The target is the CRISPR-associated endoribonuclease Cas2 from bacteria.

Target sequence: MSDRATVISARQTYLVCYDIANDRRLKKVFKVCKNHGTHLQFSVFECDLTSRELTVLQRELKALIKQDEDQVIFVSLGPAEGRGDRVISSLGLPYSRFDAPCYVV

Starting minibinder sequence: MSQEIKERAERARKDFEEIKDKVDPSSLKYRRVRMLLTVVMTLLGRFEDRISEDTMRFLVTQLEAALKDLKS

Modelled complex:
């Protein structure tokens, strides 16, 4: 009955794209994203994350960015391994609770 | 992915290319369009089979709105 083990083990693929206005913050954001996924191009990463790992990444990025200058977008691409099902992502609506006018999750 | 969504994305890309040199690239409006365009084009080019049509339609709609705002 309980789905706790399934939730803990489930990984989803996220496309993480950012636009950071400051070179020092950009370098730090790149390093954080590098720890969580695979770099695809300059501002874009592919990250396979559990829900807990996503929360960690979002917290780390929130601590680094300047909300009125920077933007990070997360797009869910569905299960990372072996399930075959696509999950229609929320576009990071929980992240929309931040007050930055250009911050999108 | 529907042809409508792909055509809308390409139209937005072309519209941005036509005005990008006429707008301050540090402005928030410019940066939002460039960000959304990057996401949309990356998804269409590399992840078309993994992204739902509904999510893609939402992103293209946001891109179109951002572009309209930039032009205003």
């Amino acid at each position: 009955m309980s789905d706790r083990a399934t939730v803990i083990s489930a990984r989803q693929t996220y496309l993480v794209c950012y636009d950071i206005a400051n070179d020092r913050r950009l370098k730090k954001v790149f390093k954080v994203c590098k720890n969580h996924g695979t770099h695809l191009q300059f501002s874009v990463f592919e990250c396979d994350l559990t829900s807990r790992e996503l929360t960690v990444l979002q917290r780390e990025l929130k601590a680094l960015i300047k909300q009125d200058e920077d933007q990070v977008i997360f797009v869910s691409l569905g299960p990372a391994e072996g399930r075959g099902d696509r999950v229609i992502s929320s576009l990071g609506l929980p992240y929309s609770r931040f007050d930055a006018p250009c911050y999108v999750v | 992915m529907s042809q409508e969504i792909k055509e809308r994305a390409e139209r937005a890309r072309k519209d941005f290319e036509e005005i990008k040199d006429k707008v301050d690239p540090s402005s928030l409006k410019y940066r939002r369009v460039r960000m959304l365009l990057t996401v949309v084009m990356t998804l269409l080019g590399r992840f078309e089979d993994r992204i739902s049509e509904d999510t893609m339609r939402f992103l293209v709609t946001q891109l179109e709105a951002a572009l309209k705002d930039l032009k205003s």

All structures and outcomes below are computed predictions, and none has been confirmed by experiment.

## Mutant 1: Leu43Met

The binder bearing Leu43Met is predicted to engage the target less tightly than the starting design does. Leu43, in binder helix 2, rests against target Leu15 and Val75. Methionine keeps both and reaches target Leu77, while elsewhere binder Arg34 gains a salt bridge to target Asp19 and binder Arg31 leaves target Ala21. Branched leucine may fit this hydrophobic patch better than flexible methionine, despite the added contacts. The starting sequence remains the working design.

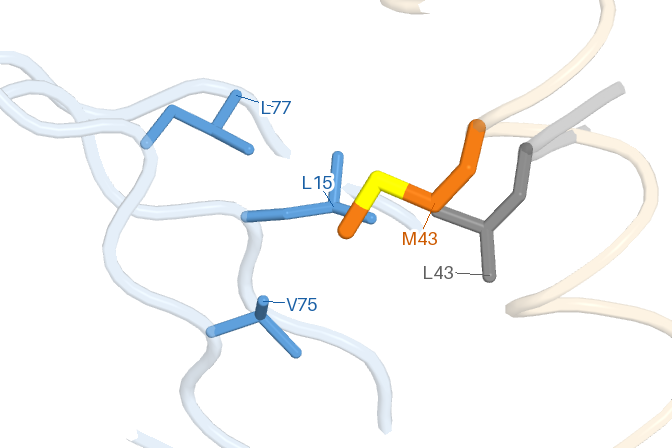
Leu43Met beside target Leu15, Val75 and Leu77, with the old side chain gray, the new one orange and target residues blue. Throughout, dashed lines are the polar contacts of just the one model drawn; a bond that most other predictions lack is treated as absent in the text.

## Mutant 2: Met35Arg/Ile51Arg

Taken as a pair, Met35Arg/Ile51Arg appears to disfavor predicted binding strongly. Met35, in binder helix 2, lies against target Cys17, Tyr18, Asp19, Gln71 and Ile73, and Ile51, in the following loop, meets target Leu77. The mutant cannot be placed reliably, so its contacts are unknown. Burying a charge at either hydrophobic position could be costly. Both changes are dropped.

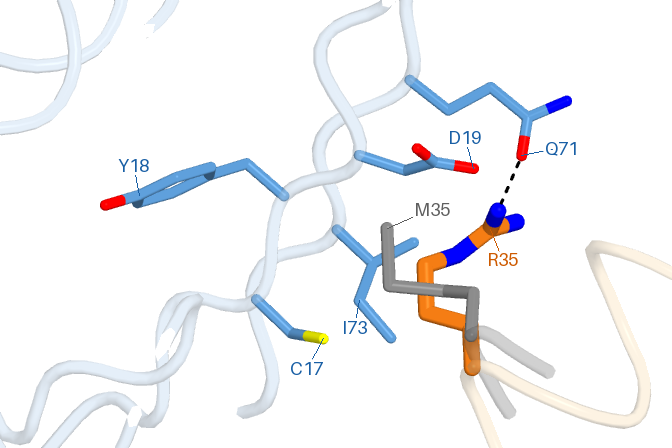
Met35Arg with target Cys17, Tyr18, Asp19, Gln71 and Ile73.

## Mutant 3: Met35Leu

The Met35Leu variant is predicted to bind the target far better. Leucine touches the same target residues as methionine, but the binder shifts and its Val39 now meets target Ile73. The gain probably comes from shape: leucine is compact and has fewer rotatable bonds to immobilize on binding. This mutant becomes the working design.

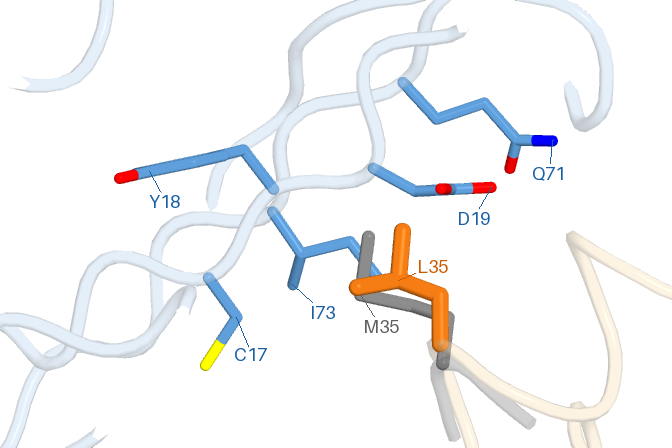
Met35Leu among target Cys17, Tyr18, Asp19, Gln71 and Ile73.

## Mutant 4: Val39Thr/Ile51Val

The calculation estimates that Val39Thr/Ile51Val boosts binding. In binder helix 2, Thr39 replaces a methyl group with a hydroxyl, keeping target Cys17 and losing target Ile73. In the loop, the shorter Val51 still meets target Leu77. The binder shifts again, but the contacts do not explain the gain, and neither change can be credited alone. Both join Leu35 in the working design.

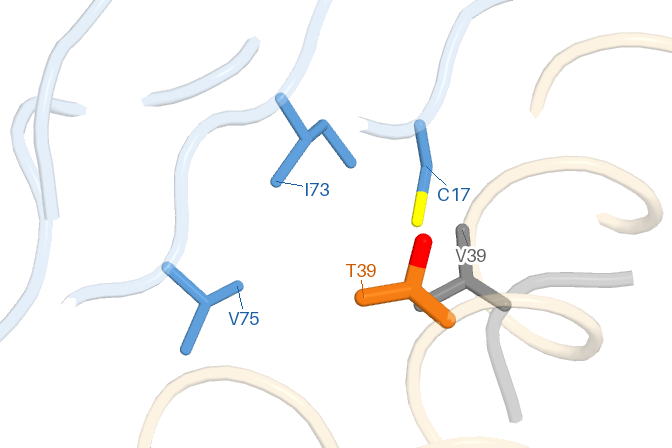
Val39Thr near target Cys17, Ile73 and Val75.

## Mutant 5: Leu35Met/Leu43Met

The binder bearing Leu35Met/Leu43Met is expected to engage the target far less tightly than the working design does. Binder residue 35 loses target Cys17, while residue 43 again extends to target Leu77. Single changes have already favored leucine over methionine at each position, so both probably contribute. The leucines stay.

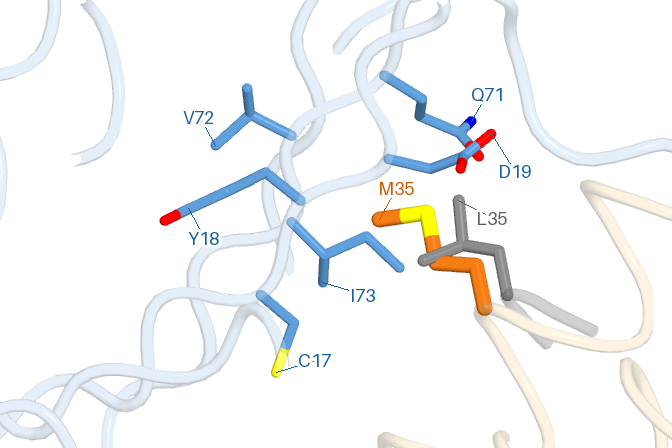
Leu35Met with target Cys17 to Asp19 and Gln71 to Ile73.

## Mutant 6: Arg32Asn/Gln62Arg

Taken together, Arg32Asn/Gln62Arg appears neutral for predicted binding. Arg32, in binder helix 2, only grazes target Gln71 and Tyr95, and asparagine still brushes the former. In helix 3, binder Gln62 rests on target Tyr95, whereas arginine finds no lasting partner. That contact seems dispensable, and the working design is unchanged.

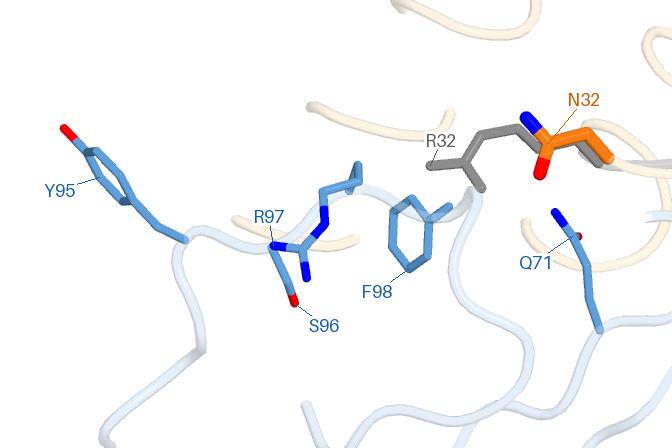
Arg32Asn near target Gln71 and Tyr95 to Phe98.

## Mutant 7: Leu28Arg/Arg32Asn

The Leu28Arg/Arg32Asn variant is modelled as binding the target about as well as the working design. Leu28, in binder helix 2, skims target Asp68 and Glu69, and arginine forms a hydrogen bond to the Asp68 backbone. Binder Asn32 again makes only glancing contact. A hydrogen bond at the rim may gain little because water offers a similar one. Neither change is kept.

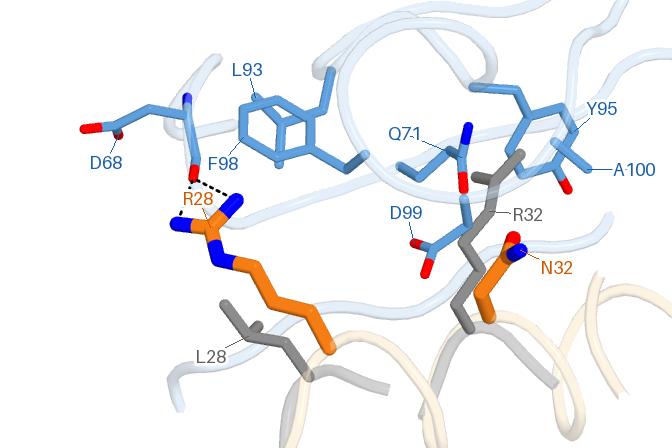
Leu28Arg/Arg32Asn with target residues including Asp68, Gln71 and Tyr95.

## Mutant 8: Phe47His/Phe58Met

The calculation estimates that Phe47His/Phe58Met diminishes binding. Phe47, in the binder loop, spans target Leu15, Leu40, Glu46 and Leu77, but the smaller, more polar histidine retains only Leu77. In helix 3, binder residue 58 gives up a faint contact with target Tyr95. Lost packing at position 47 is the likelier cause, although it is not isolated. Both phenylalanines stay.

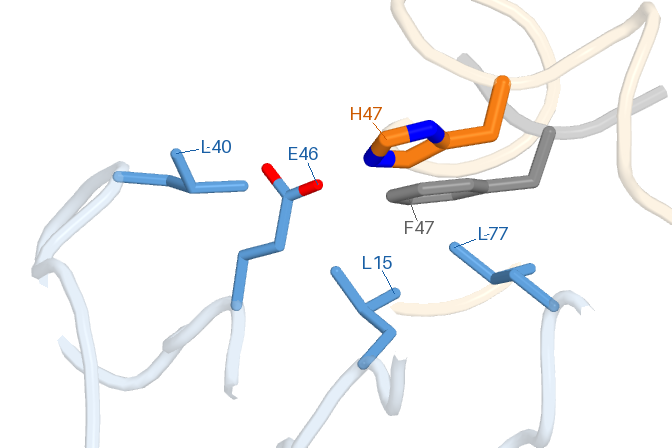
Phe47His beside target Leu15, Leu40, Glu46 and Leu77.

## Mutant 9: Phe47Tyr/Leu59Gln

The binder bearing Phe47Tyr/Leu59Gln is predicted to engage the target about as tightly as the working design does. Binder Tyr47 preserves the ring's contacts and adds a hydrogen bond to target Glu46. Gln59, in binder helix 3, brushes target Val75 as leucine does, and also Ile73, as the binder shifts. The new bond may only repay the cost of stripping water from its partners. The pair is not adopted.

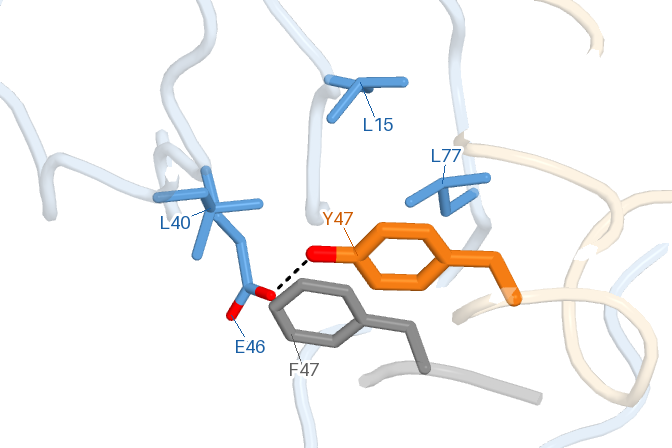
Phe47Tyr beside target Leu15, Leu40, Glu46 and Leu77.

## Mutant 10: Leu59Phe

Taken on its own, Leu59Phe appears binding-neutral in the prediction. Where leucine scarcely reaches target Val75, phenylalanine lies against target Ile73, Val75, Tyr103 and Val105. Binder Leu36 and Phe58 also gain contacts. A wider footprint evidently need not be a better one, and the working design keeps Leu59.

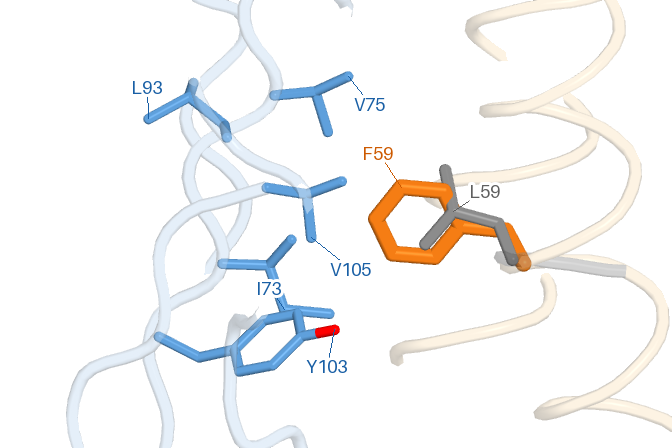
Leu59Phe with target Ile73, Val75, Leu93, Tyr103 and Val105.

## Mutant 11: Arg31Phe/Arg50Trp

The Arg31Phe/Arg50Trp variant is predicted to bind the target far worse. Arg31, in binder helix 2, forms a salt bridge with target Asp19 and a hydrogen bond to the target Glu69 backbone. Arg50, in the binder loop, hydrogen-bonds to target Thr13 and the Pro79 backbone. In the shifted mutant, Phe31 merely rests on target Asp19, and Trp50 on target Leu77 and Arg86. Aromatic packing apparently cannot replace these polar links, though each position's share is unknown. Both arginines stay.

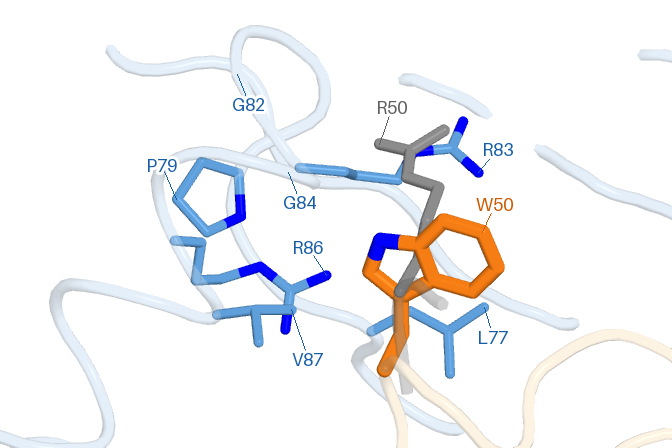
Arg50Trp near target residues including Leu77, Pro79 and Arg86.

## Mutant 12: Leu43Pro/Gln62Lys

By the computed estimate, Leu43Pro/Gln62Lys diminishes binding. Binder Pro43 keeps target Leu15 but loses Val75, and binder Lys62 leaves target Tyr95. Mutant 6 tolerates the latter loss, which points to proline: it covers less surface and lacks the backbone hydrogen that normally stabilizes a helix. The pair is discarded.

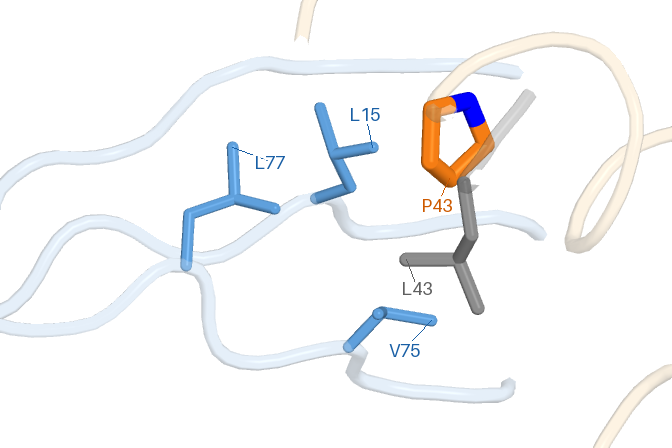
Leu43Pro with target Leu15, Val75 and Leu77.

## Mutant 13: Thr39Trp/Phe47Tyr

The binder bearing Thr39Trp/Phe47Tyr is expected to engage the target far less tightly than the working design does. No dependable arrangement of the complex emerges. Because binder Tyr47 is tolerated in mutant 9, suspicion falls on position 39, where the small threonine sits against target Cys17 and tryptophan probably has no room. Neither change is carried forward.

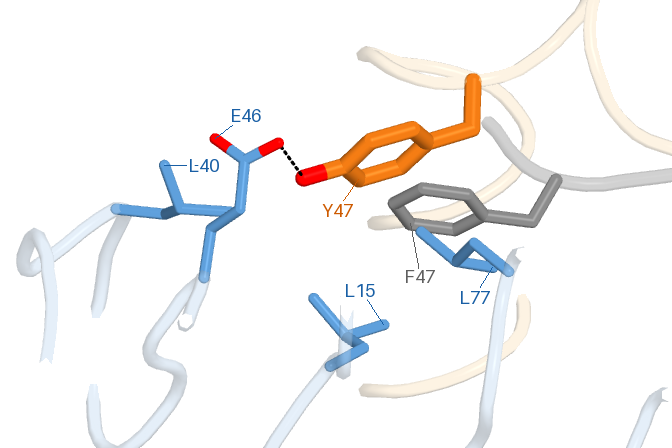
Phe47Tyr with target Leu15, Leu40, Glu46 and Leu77.

## Mutant 14: Leu43Phe/Arg50Lys

In combination, Leu43Phe/Arg50Lys appears to disfavor predicted binding strongly. The mutant's placement is too uncertain to assign contacts. Phenylalanine may crowd target Leu15 and Val75, and lysine may fail to bridge target Thr13 and Pro79 as arginine's broad guanidinium group does. These effects cannot be separated, and the working design stands.

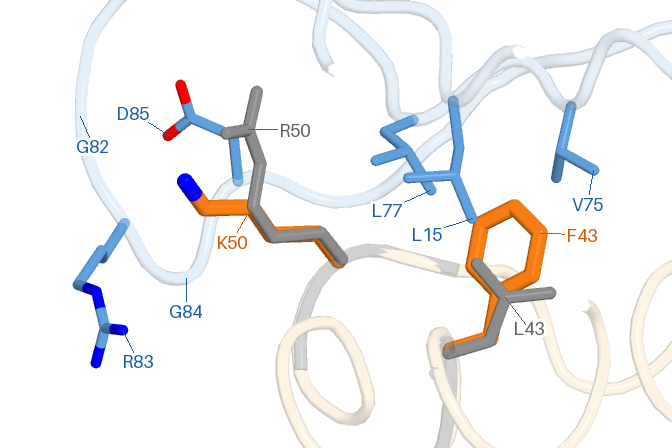
Leu43Phe/Arg50Lys laid onto the earlier design's pose, with target Leu15, Val75, Leu77 and Gly82 to Asp85.

## Mutant 15: Leu59Arg

The Leu59Arg variant is predicted to bind the target about as well as the working design. Arginine trades a faint contact with target Val75 for a hydrogen bond to the target Phe74 backbone. The binder shifts, bringing its Leu28 against target Glu69 and its Leu36 against target Ile73. With glutamine, phenylalanine and arginine all tolerated, position 59 seems permissive. Leucine is retained.

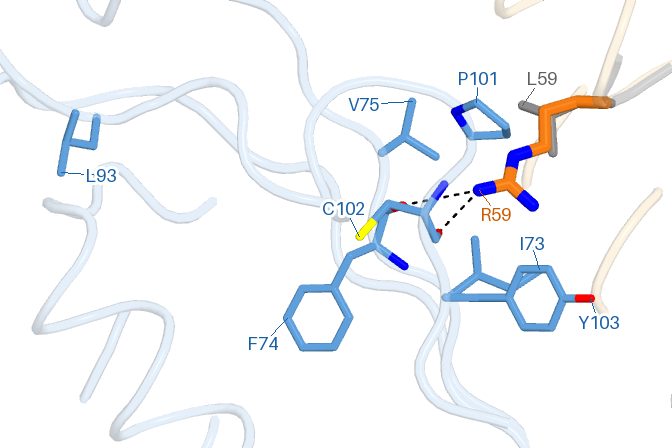
Leu59Arg near target residues including Ile73, Phe74 and Val75.

## Mutant 16: Arg31Glu/Arg32Gly

The calculation estimates that Arg31Glu/Arg32Gly greatly diminishes binding. Binder Glu31 puts a negative charge beside target Asp19, and both the salt bridge and the bond to target Glu69 disappear. Binder Gly32 still grazes target Gln71. Charge repulsion and the lost bonds are the natural explanation, although glycine may also loosen the helix. Both changes are rejected.

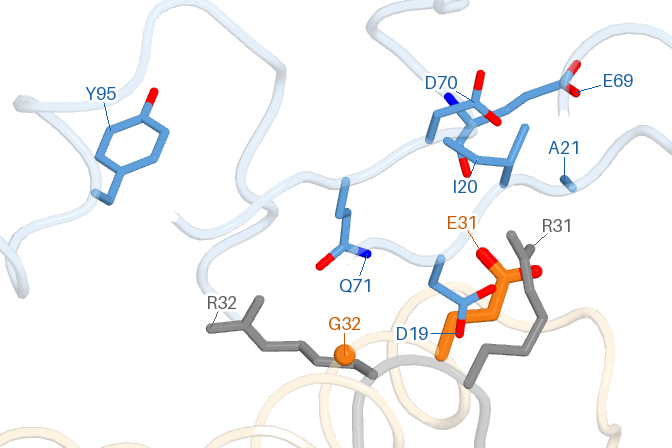
Arg31Glu/Arg32Gly with target Asp19 to Ala21, Glu69 to Gln71 and Tyr95.

## Mutant 17: Leu35Trp/Arg50Gln

The binder bearing Leu35Trp/Arg50Gln is predicted to engage the target far less tightly than the working design does. Binder Trp35 adds target Val72 and Phe98 to its neighbors and hydrogen-bonds to the target Cys17 backbone, while the binder shifts. Binder Gln50 loses arginine's hydrogen bonds and hardly reaches target Leu77. Excess bulk, the lost loop anchor or both may be responsible. Neither change is kept.

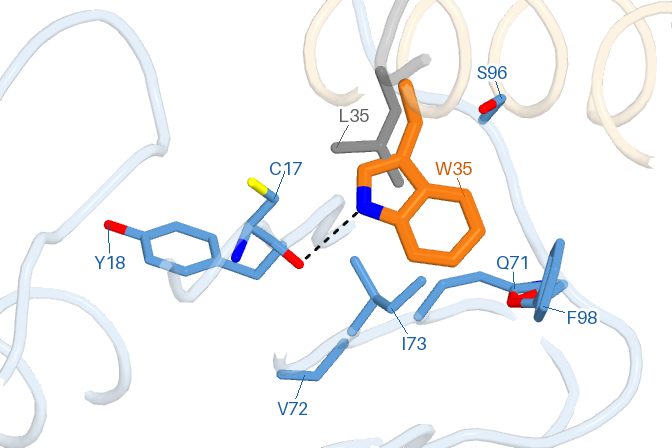
Leu35Trp among target residues including Cys17, Val72, Ile73 and Phe98.

## Mutant 18: Ser52Lys

Taken on its own, Ser52Lys appears neutral for predicted binding. Neither side chain at this binder loop position holds a lasting contact with the target, which probably explains the indifference. Binder Thr55 newly meets target Val105 without evident benefit, and the working design is unchanged.

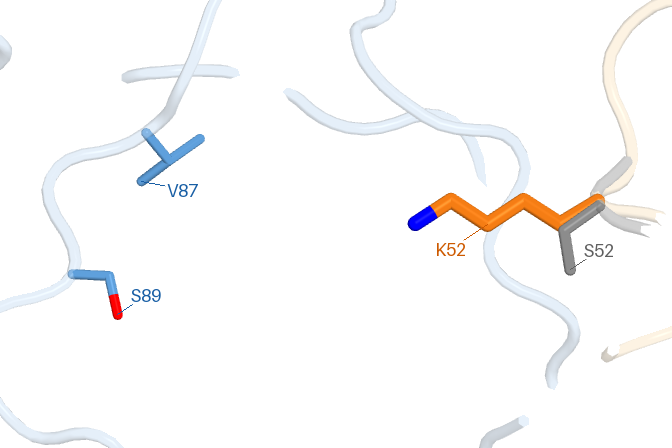
Ser52Lys with target Val87 and Ser89.

## What the target favors

The best design overall is mutant 4, which carries Met35Leu/Val39Thr/Ile51Val. Its interface is modelled with confidence, and it is predicted to bind far better than the start.

Final sequence: MSQEIKERAERARKDFEEIKDKVDPSSLKYRRVRLLLTTVMTLLGRFEDRVSEDTMRFLVTQLEAALKDLKS

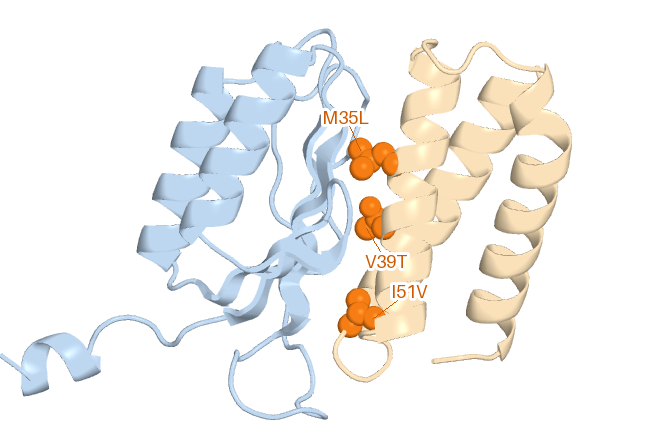
The whole final complex, with the target pale blue, the binder pale orange and the side chains that differ from the start as orange spheres.

The predictions favor a closely fitted, largely hydrophobic binder face laid across the target's strands. Along helix 2, they prefer leucine at position 35, against target Cys17 and Ile73, and at position 43, against target Leu15 and Val75. A small residue suits position 39, where threonine is favored in combination with valine at 51. In the loop, phenylalanine or tyrosine at 47 covers target Leu15, Leu40 and Leu77.

They also favor an arginine at each end of this face: binder Arg31 for target Asp19 and Glu69, and binder Arg50 for target Thr13 and Pro79, although both are tested only in paired changes. Binder Thr42 and Arg46 contact the target too but are never varied, while positions 28, 52, 59 and 62 appear more forgiving.

The predictions argue against methionine at 35 or 43 and, less directly, against bulky residues at 35, 39 or 43, charge at 35 or 51, proline at 43, histidine at 47 and an acidic side chain facing target Asp19.